Designing a minibinder against an Actinomycetes zinc-binding dehydrogenase

Target, a zinc-binding dehydrogenase from Actinomycetes (possibly one domain of it): GQRVLIHAGTGGVGMAAVQLARHLGLEVFATASKGKWDTLRAMGFDDDHISDSRSLEFEDKFRAATGGRGFDVVLDSLAGEFVDASLRLVAPGGVFLEMGKTDIRDPGVIAQQYPGVRYRAFDLFEGCSGHGDCGG

Starting minibinder: GEEELEERYRIFRLLQLIVLQFGKVIVERSKEDPEKLMNKIVETFRNFLEEFLEEFEEEEEEEEEEEIVEEILEEFRERFEEYLEERKKQ

A model of the two together, with the target as the first chain:
Amino acid sequence: GQRVLIHAGTGGVGMAAVQLARHLGLEVFATASKGKWDTLRAMGFDDDHISDSRSLEFEDKFRAATGGRGFDVVLDSLAGEFVDASLRLVAPGGVFLEMGKTDIRDPGVIAQQYPGVRYRAFDLFEGCSGHGDCGG
Amino acid sequence: GEEELEERYRIFRLLQLIVLQFGKVIVERSKEDPEKLMNKIVETFRNFLEEFLEEFEEEEEEEEEEEIVEEILEEFRERFEEYLEERKKQ
Repeated sequence: GQRVLIHAGTGGVGMAAVQLARHLGLEVFATASKGKWDTLRAMGFDDDHISDSRSLEFEDKFRAATGGRGFDVVLDSLAGEFVDASLRLVAPGGVFLEMGKTDIRDPGVIAQQYPGVRYRAFDLFEGCSGHGDCGG
Repeated sequence: GEEELEERYRIFRLLQLIVLQFGKVIVERSKEDPEKLMNKIVETFRNFLEEFLEEFEEEEEEEEEEEIVEEILEEFRERFEEYLEERKKQ
């Protein structure tokens, strides 16, 4: 089966993405703040598939849990060093989906820095959603 | 009201893009017929959106929400079909 990583898996869109991925038969890994881990456990997550969304620990933990292979899709809503840690977890040919608005990267630069990673950010299109000016 | 409807549309469009990427990965890494996989994925997405709307069933805008769901699913299928056509050219 294919693997996906969903950051902030107990947030609104994140939780929907977790449920959809499971309905589609994907192996799901998630991060969340520690106070929300019981929510993930109630959804059926093993502790090996959960990590703290406020710590970089997920990179080494999930690399080990996936045998070094990483993820076919990463759904990101984090920023800064967390984006880079998450990009390093994308398997060759995998997709990095950025939902966040505060740290949107240049897809061309990401393609050079992380060969084989396909980068897509929602906000590049949401700024154009029926409101006219697409420069913003 | 209209602000809540617009927010649901935005959420459904985010989910549409997410599921499209899940679907592409599934097709790229499976030996099953891509068209059969697409139909299963579209059906799964439809069922999920219908269940998602049940959380808001006290809303008076059910007909408009159903139209949004159909628009989202129609666009999803079109984008997925475009992906499958591009894949055949590879």

Every structure and binding effect described here is predicted by computation, not measured in a laboratory.

Problem: The starting design is the incumbent, the best so far. Its I18, in helix 1, packs against target A17 and L75. What does I18→L do?

Solution: The calculation strongly disfavors it. Leucine keeps L75 but loses A17, although binder L14 gains target V13. The site seems sensitive to where a side chain branches.

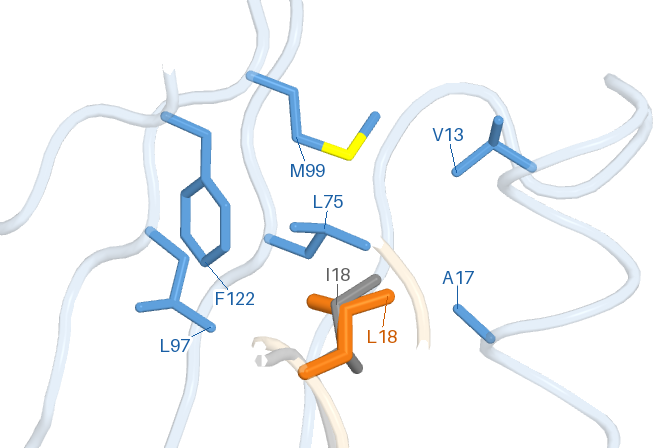
I18→L near target A17 and L75, with the old side chain gray, the new one orange and target residues blue. Throughout, dashed lines are the polar contacts of just the one model drawn; only those that persist from model to model count as bonds in the text.

Problem: Binder F22, in helix 1, sits among target V4, A21, L24, L26 and V73. How does F22→N fare?

Solution: It scores far below the incumbent, and no reliable binding pose emerges. A small polar amide is probably a poor substitute for a ring in this hydrophobic pocket.

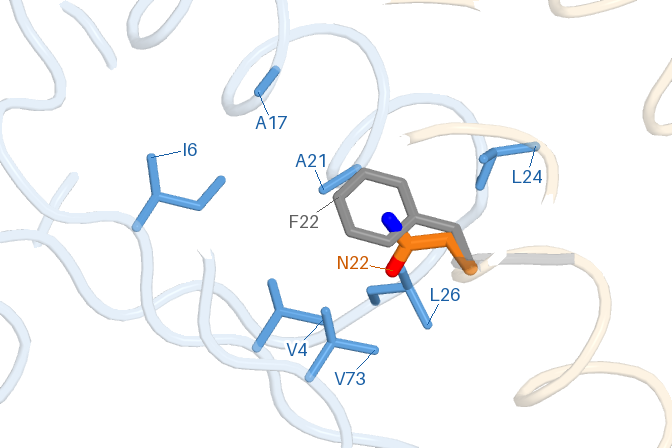
F22→N, overlaid on the earlier design's pose, near target V4, A21, L24, L26 and V73.

Problem: In helix 1, L15 touches target A16 and E28 forms a salt bridge with target R118. What follows from L15→A/E28→V?

Solution: A much weaker binder is expected, and its placement is uncertain. Lost packing, lost charge pairing or both could be responsible.

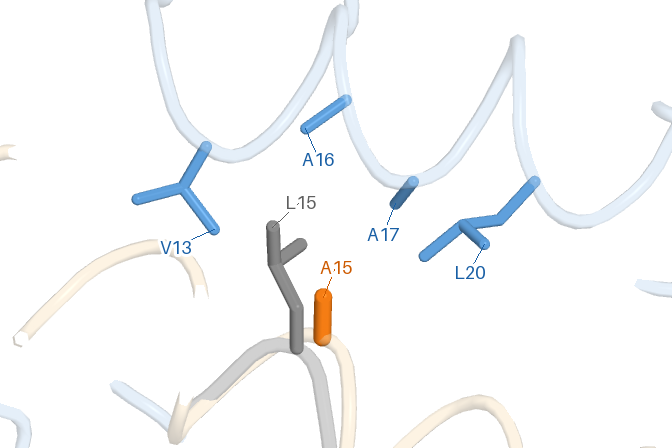
L15→A near target V13, A16, A17 and L20.

Problem: Binder L17, in helix 1, rests on target F122. Does L17→M matter?

Solution: The prediction hardly moves, so the incumbent stays. Methionine also meets F122, suggesting that one flexible hydrophobic chain can replace another here.

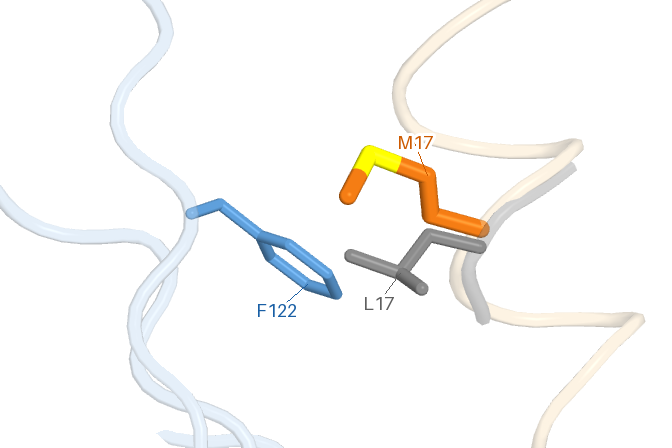
L17→M beside target F122.

Problem: Binder E28 pairs with target R118, while T44, in helix 2, touches target L24. What about E28→L/T44→N?

Solution: The predicted effect is strongly negative. N44 contacts target H23 and L24, but L28 finds no lasting partner. The missing salt bridge is a plausible cause, though neither E28 variant isolates it.

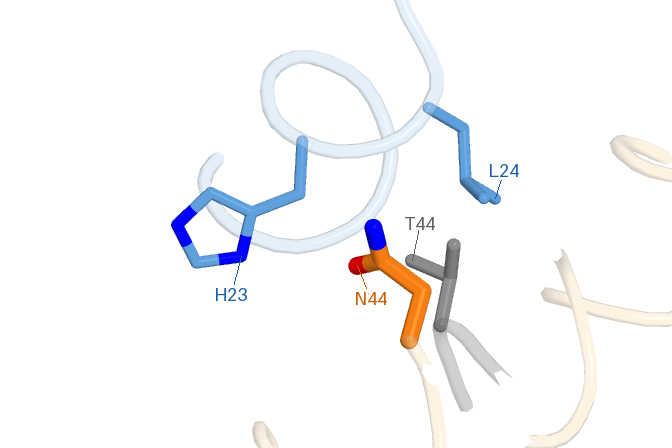
T44→N beside target H23 and L24.

Problem: Binder V19, in helix 1, contacts target L20, and F22 fills the hydrophobic pocket. How does V19→I/F22→L compare?

Solution: This variant falls far below the incumbent. I19 adds target L24, but L22 misses target V4, and binder Q21 and F45 lose contacts. Leucine may underfill the pocket, though V19→I could share the blame.

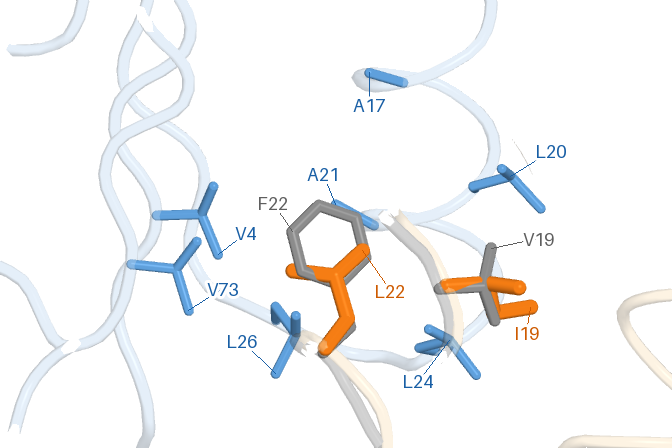
V19→I/F22→L near target V4, L20, A21, L24, L26 and V73.

Problem: The F22 ring reaches target V4 and A21 as well as L24, L26 and V73. What happens with F22→I alone?

Solution: The calculation disfavors it. Isoleucine retains L24, L26 and V73 but loses V4 and A21. Hydrophobicity apparently needs to come with the ring's size and shape.

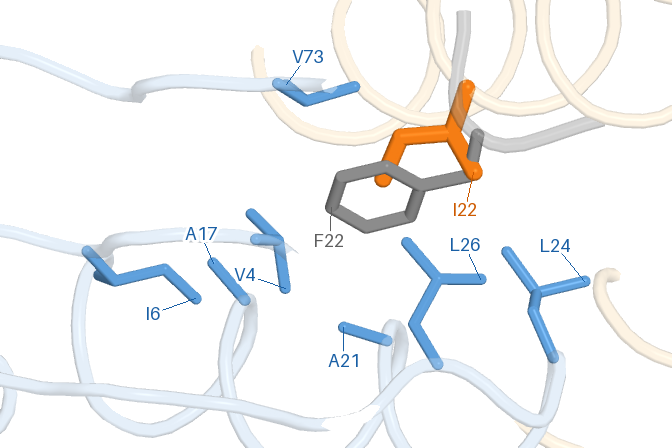
F22→I among target V4, A21, L24, L26 and V73.

Problem: Binder F48, in helix 2, lies across target A16, Q19 and L20. What is the effect of F48→L?

Solution: Predicted binding weakens. Leucine keeps A16 and L20 but loses Q19, probably because it covers less of this target helix.

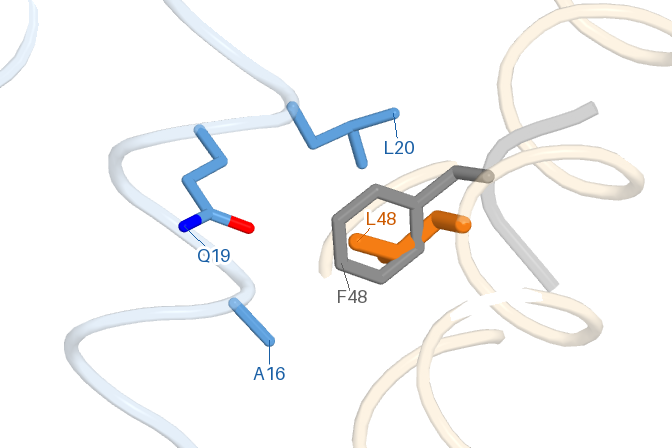
F48→L against target A16, Q19 and L20.

Problem: In helix 1, R10 pairs with target E126 but lies near the like charge of target K101, and V25 touches target Q2 and D72. How does R10→N/V25→I score?

Solution: It is about level with the incumbent, which remains. I25 keeps both partners, while N10 has none that persist. Losing an attraction and a repulsion together may roughly cancel.

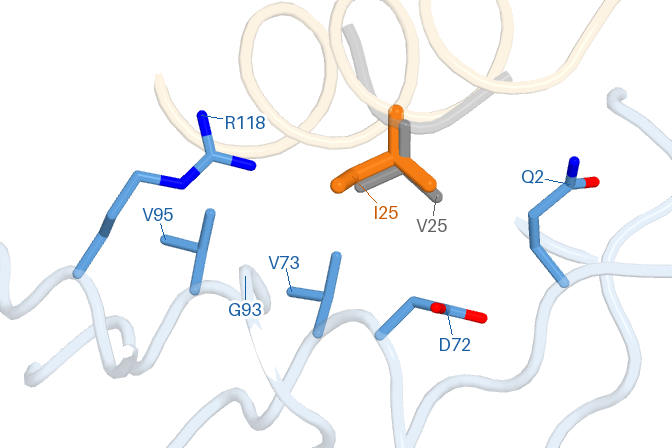
V25→I near target Q2, D72 and V73.

Problem: Binder L17 contacts target F122, and I18 contacts target A17 and L75. What comes of L17→V/I18→Y?

Solution: The pair is heavily disfavored. V17 still touches F122, and Y18 adds target V13, L97 and M99, so contacts alone do not explain the result. Tyrosine may crowd the site or bury its hydroxyl, but its effect is not isolated.

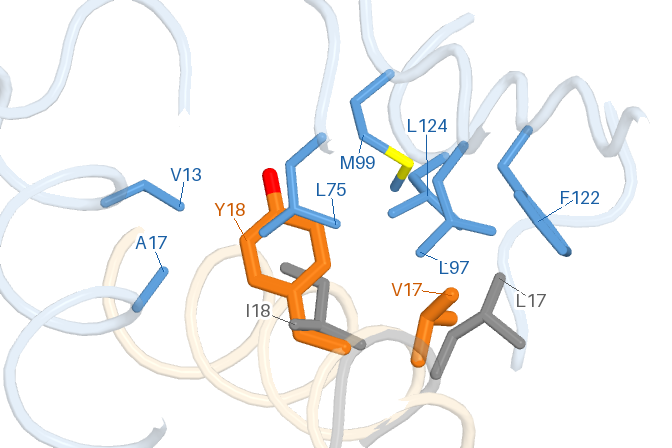
L17→V/I18→Y near target V13, A17, L75, L97, M99 and F122.

Problem: Binder Q21, in helix 1, lies against target V95. What does shortening it with Q21→N do?

Solution: The variant is expected to be a stronger binder and becomes the incumbent. N21 touches both V95 and target L97, although binder V25 loses target Q2 and F45 loosens from target L20. The shorter amide may sit more snugly against this strand.

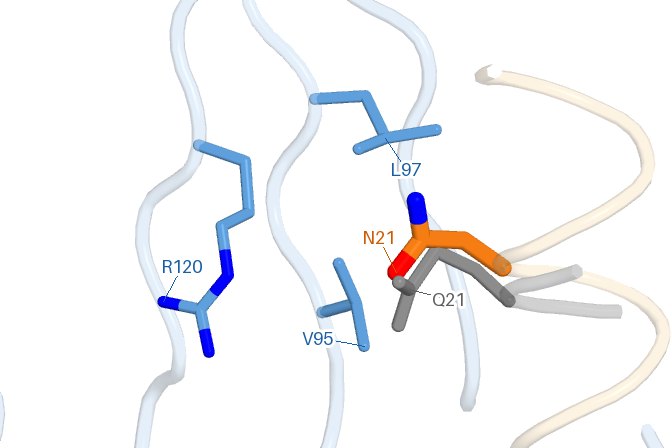
Q21→N near target V95, L97 and R120.

Problem: Binder F45, in helix 2, now only grazes target L20. How does F45→E turn out?

Solution: It scores far below the incumbent. Glutamate makes no lasting target contact, but so small an interface loss hardly explains the drop. F45 may instead support the binder's own core, where a charge would be costly.

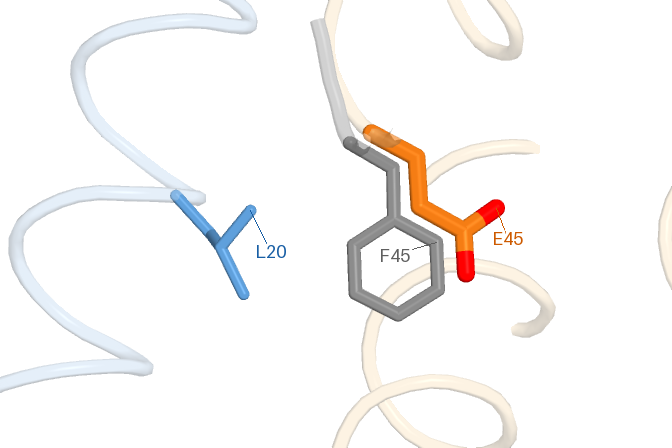
F45→E near target L20.

Problem: Binder R29, in helix 1, touches target Q2, forms a salt bridge with D72 and hydrogen-bonds to the P92 backbone. F48 covers target A16, Q19 and L20. What about R29→K/F48→L?

Solution: The predicted effect is large and negative. K29 keeps only Q2, L48 loses Q19, and binder E28 loses its salt bridge. F48→L alone cost less on the earlier incumbent, hinting that lysine cannot replace arginine's forked hydrogen-bonding group.

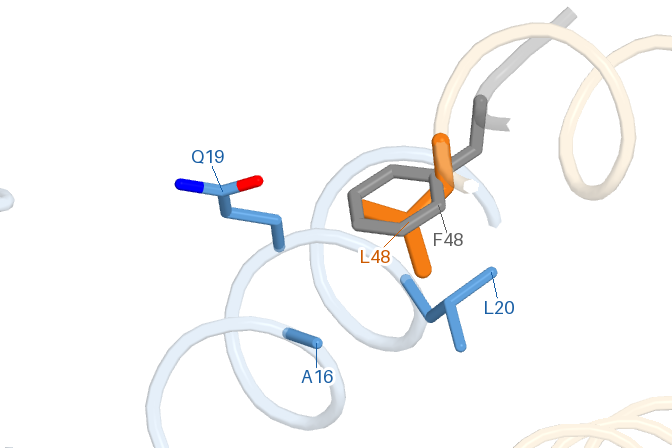
F48→L near target A16, Q19 and L20.

Problem: Binder L14, in helix 1, contacts target M99 and F122, while F48 spans target A16, Q19 and L20. How does L14→Y/F48→V fare?

Solution: A weaker binder is predicted. Y14 keeps both partners, but V48 retains only L20. Shrinking position 48 again looks costly, though tyrosine may contribute.

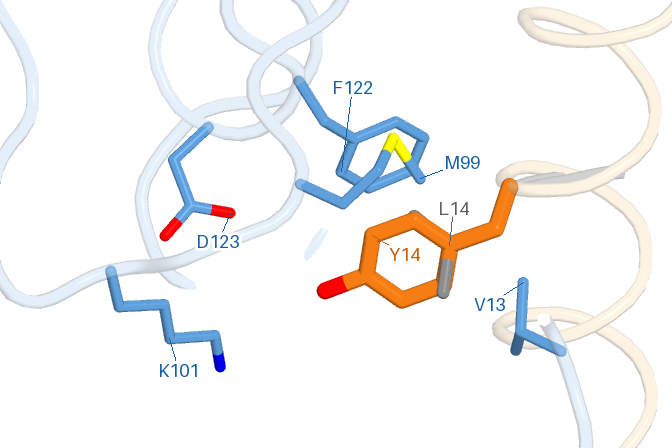
L14→Y near target M99 and F122.

Problem: Binder L17 touches target F122, and E65, in helix 3, has no regular target partner. What results from L17→F/E65→L?

Solution: The calculation favors it, and both mutations join Q21→N in the incumbent. F17 contacts target L97, R120, A121 and F122. Binder R10 and R13 now reach target L124, with R13 hydrogen-bonding to its backbone, while N21 loses V95. The broader ring is the likelier cause, since L65 stays off the interface, but neither mutation is tested alone.

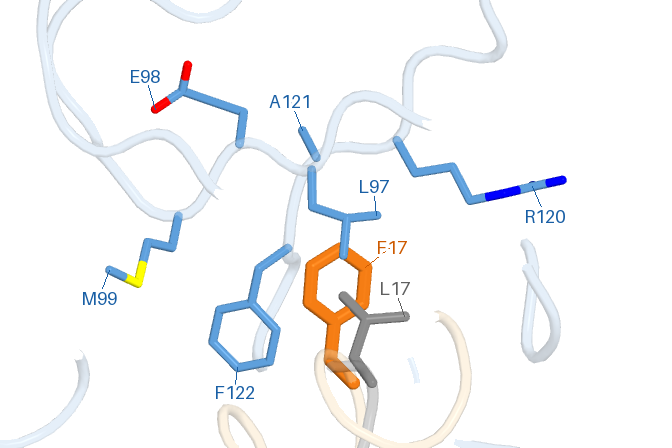
L17→F against target L97, R120, A121 and F122.

Problem: Binder R10 now touches target L124, still near K101, and I41, in helix 2, touches target L24. Does R10→N/I41→A change things?

Solution: The predicted effect is roughly neutral, and neither mutation is kept. N10 still meets L124, without the charge repulsion, while A41 only brushes L24. Both positions seem tolerant, unless their effects offset.

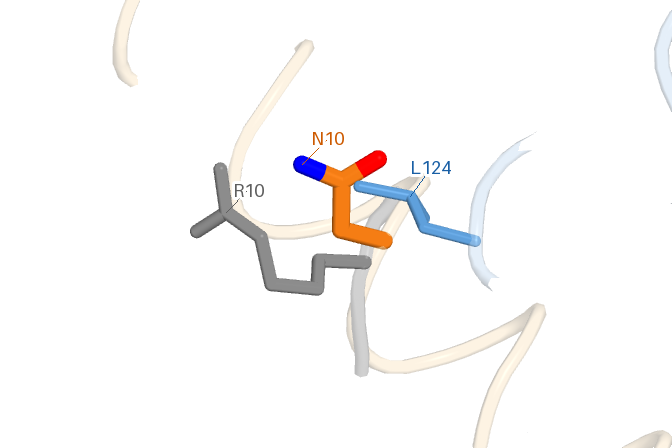
R10→N beside target L124.

Problem: Binder F52, in helix 2, makes no consistent target contact. What does F52→Y do?

Solution: It scores about the same, leaving the incumbent in place. Tyrosine also stays off the target, so its hydroxyl probably changes little.

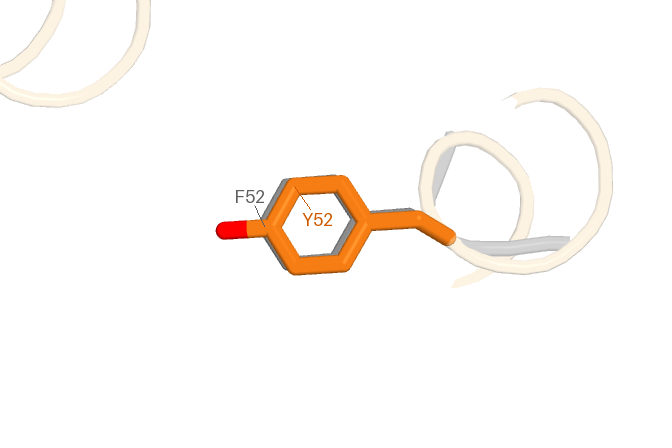
F52→Y, with no target residue close enough to be drawn.

The best design overall carries L17→F/Q21→N/E65→L and scores above the start, with a confidently predicted interface.

Final sequence: GEEELEERYRIFRLLQFIVLNFGKVIVERSKEDPEKLMNKIVETFRNFLEEFLEEFEEEEEEEELEEIVEEILEEFRERFEEYLEERKKQ

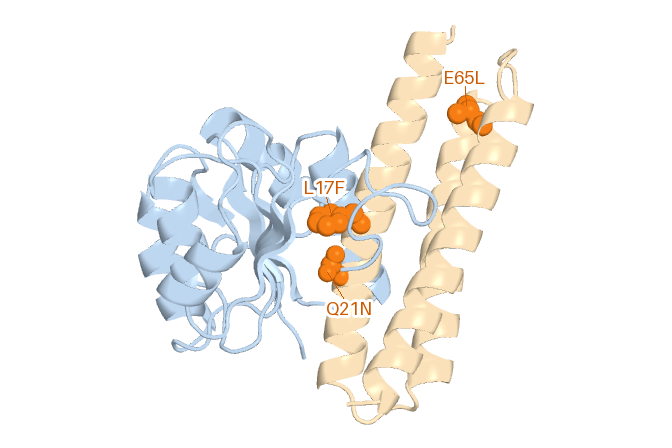
The final complex, with the target pale blue, the binder pale orange and side chains that differ from the start as orange spheres.

The predictions favor a hydrophobic face on binder helix 1, supported by helix 2. They prefer phenylalanine at 22 in the pocket of target V4, A21, L24, L26 and V73, isoleucine at 18 against target A17 and L75, and phenylalanine at 48 across target A16, Q19 and L20. A ring at 17 appears to suit the patch from target L97 to F122. At 21 they favor asparagine, which in the final model touches target L97 and hydrogen-bonds to R120.

At the edges, the predictions support keeping binder E28 paired with target R118 and binder R29 with target D72, though that evidence comes from combined mutations. Positions 10, 25, 41 and 52 appear to tolerate the changes tried. The calculations argue against smaller or polar side chains at 22, smaller ones at 48, leucine and probably tyrosine at 18, and a negative charge at 45, even though that position contributes little direct contact.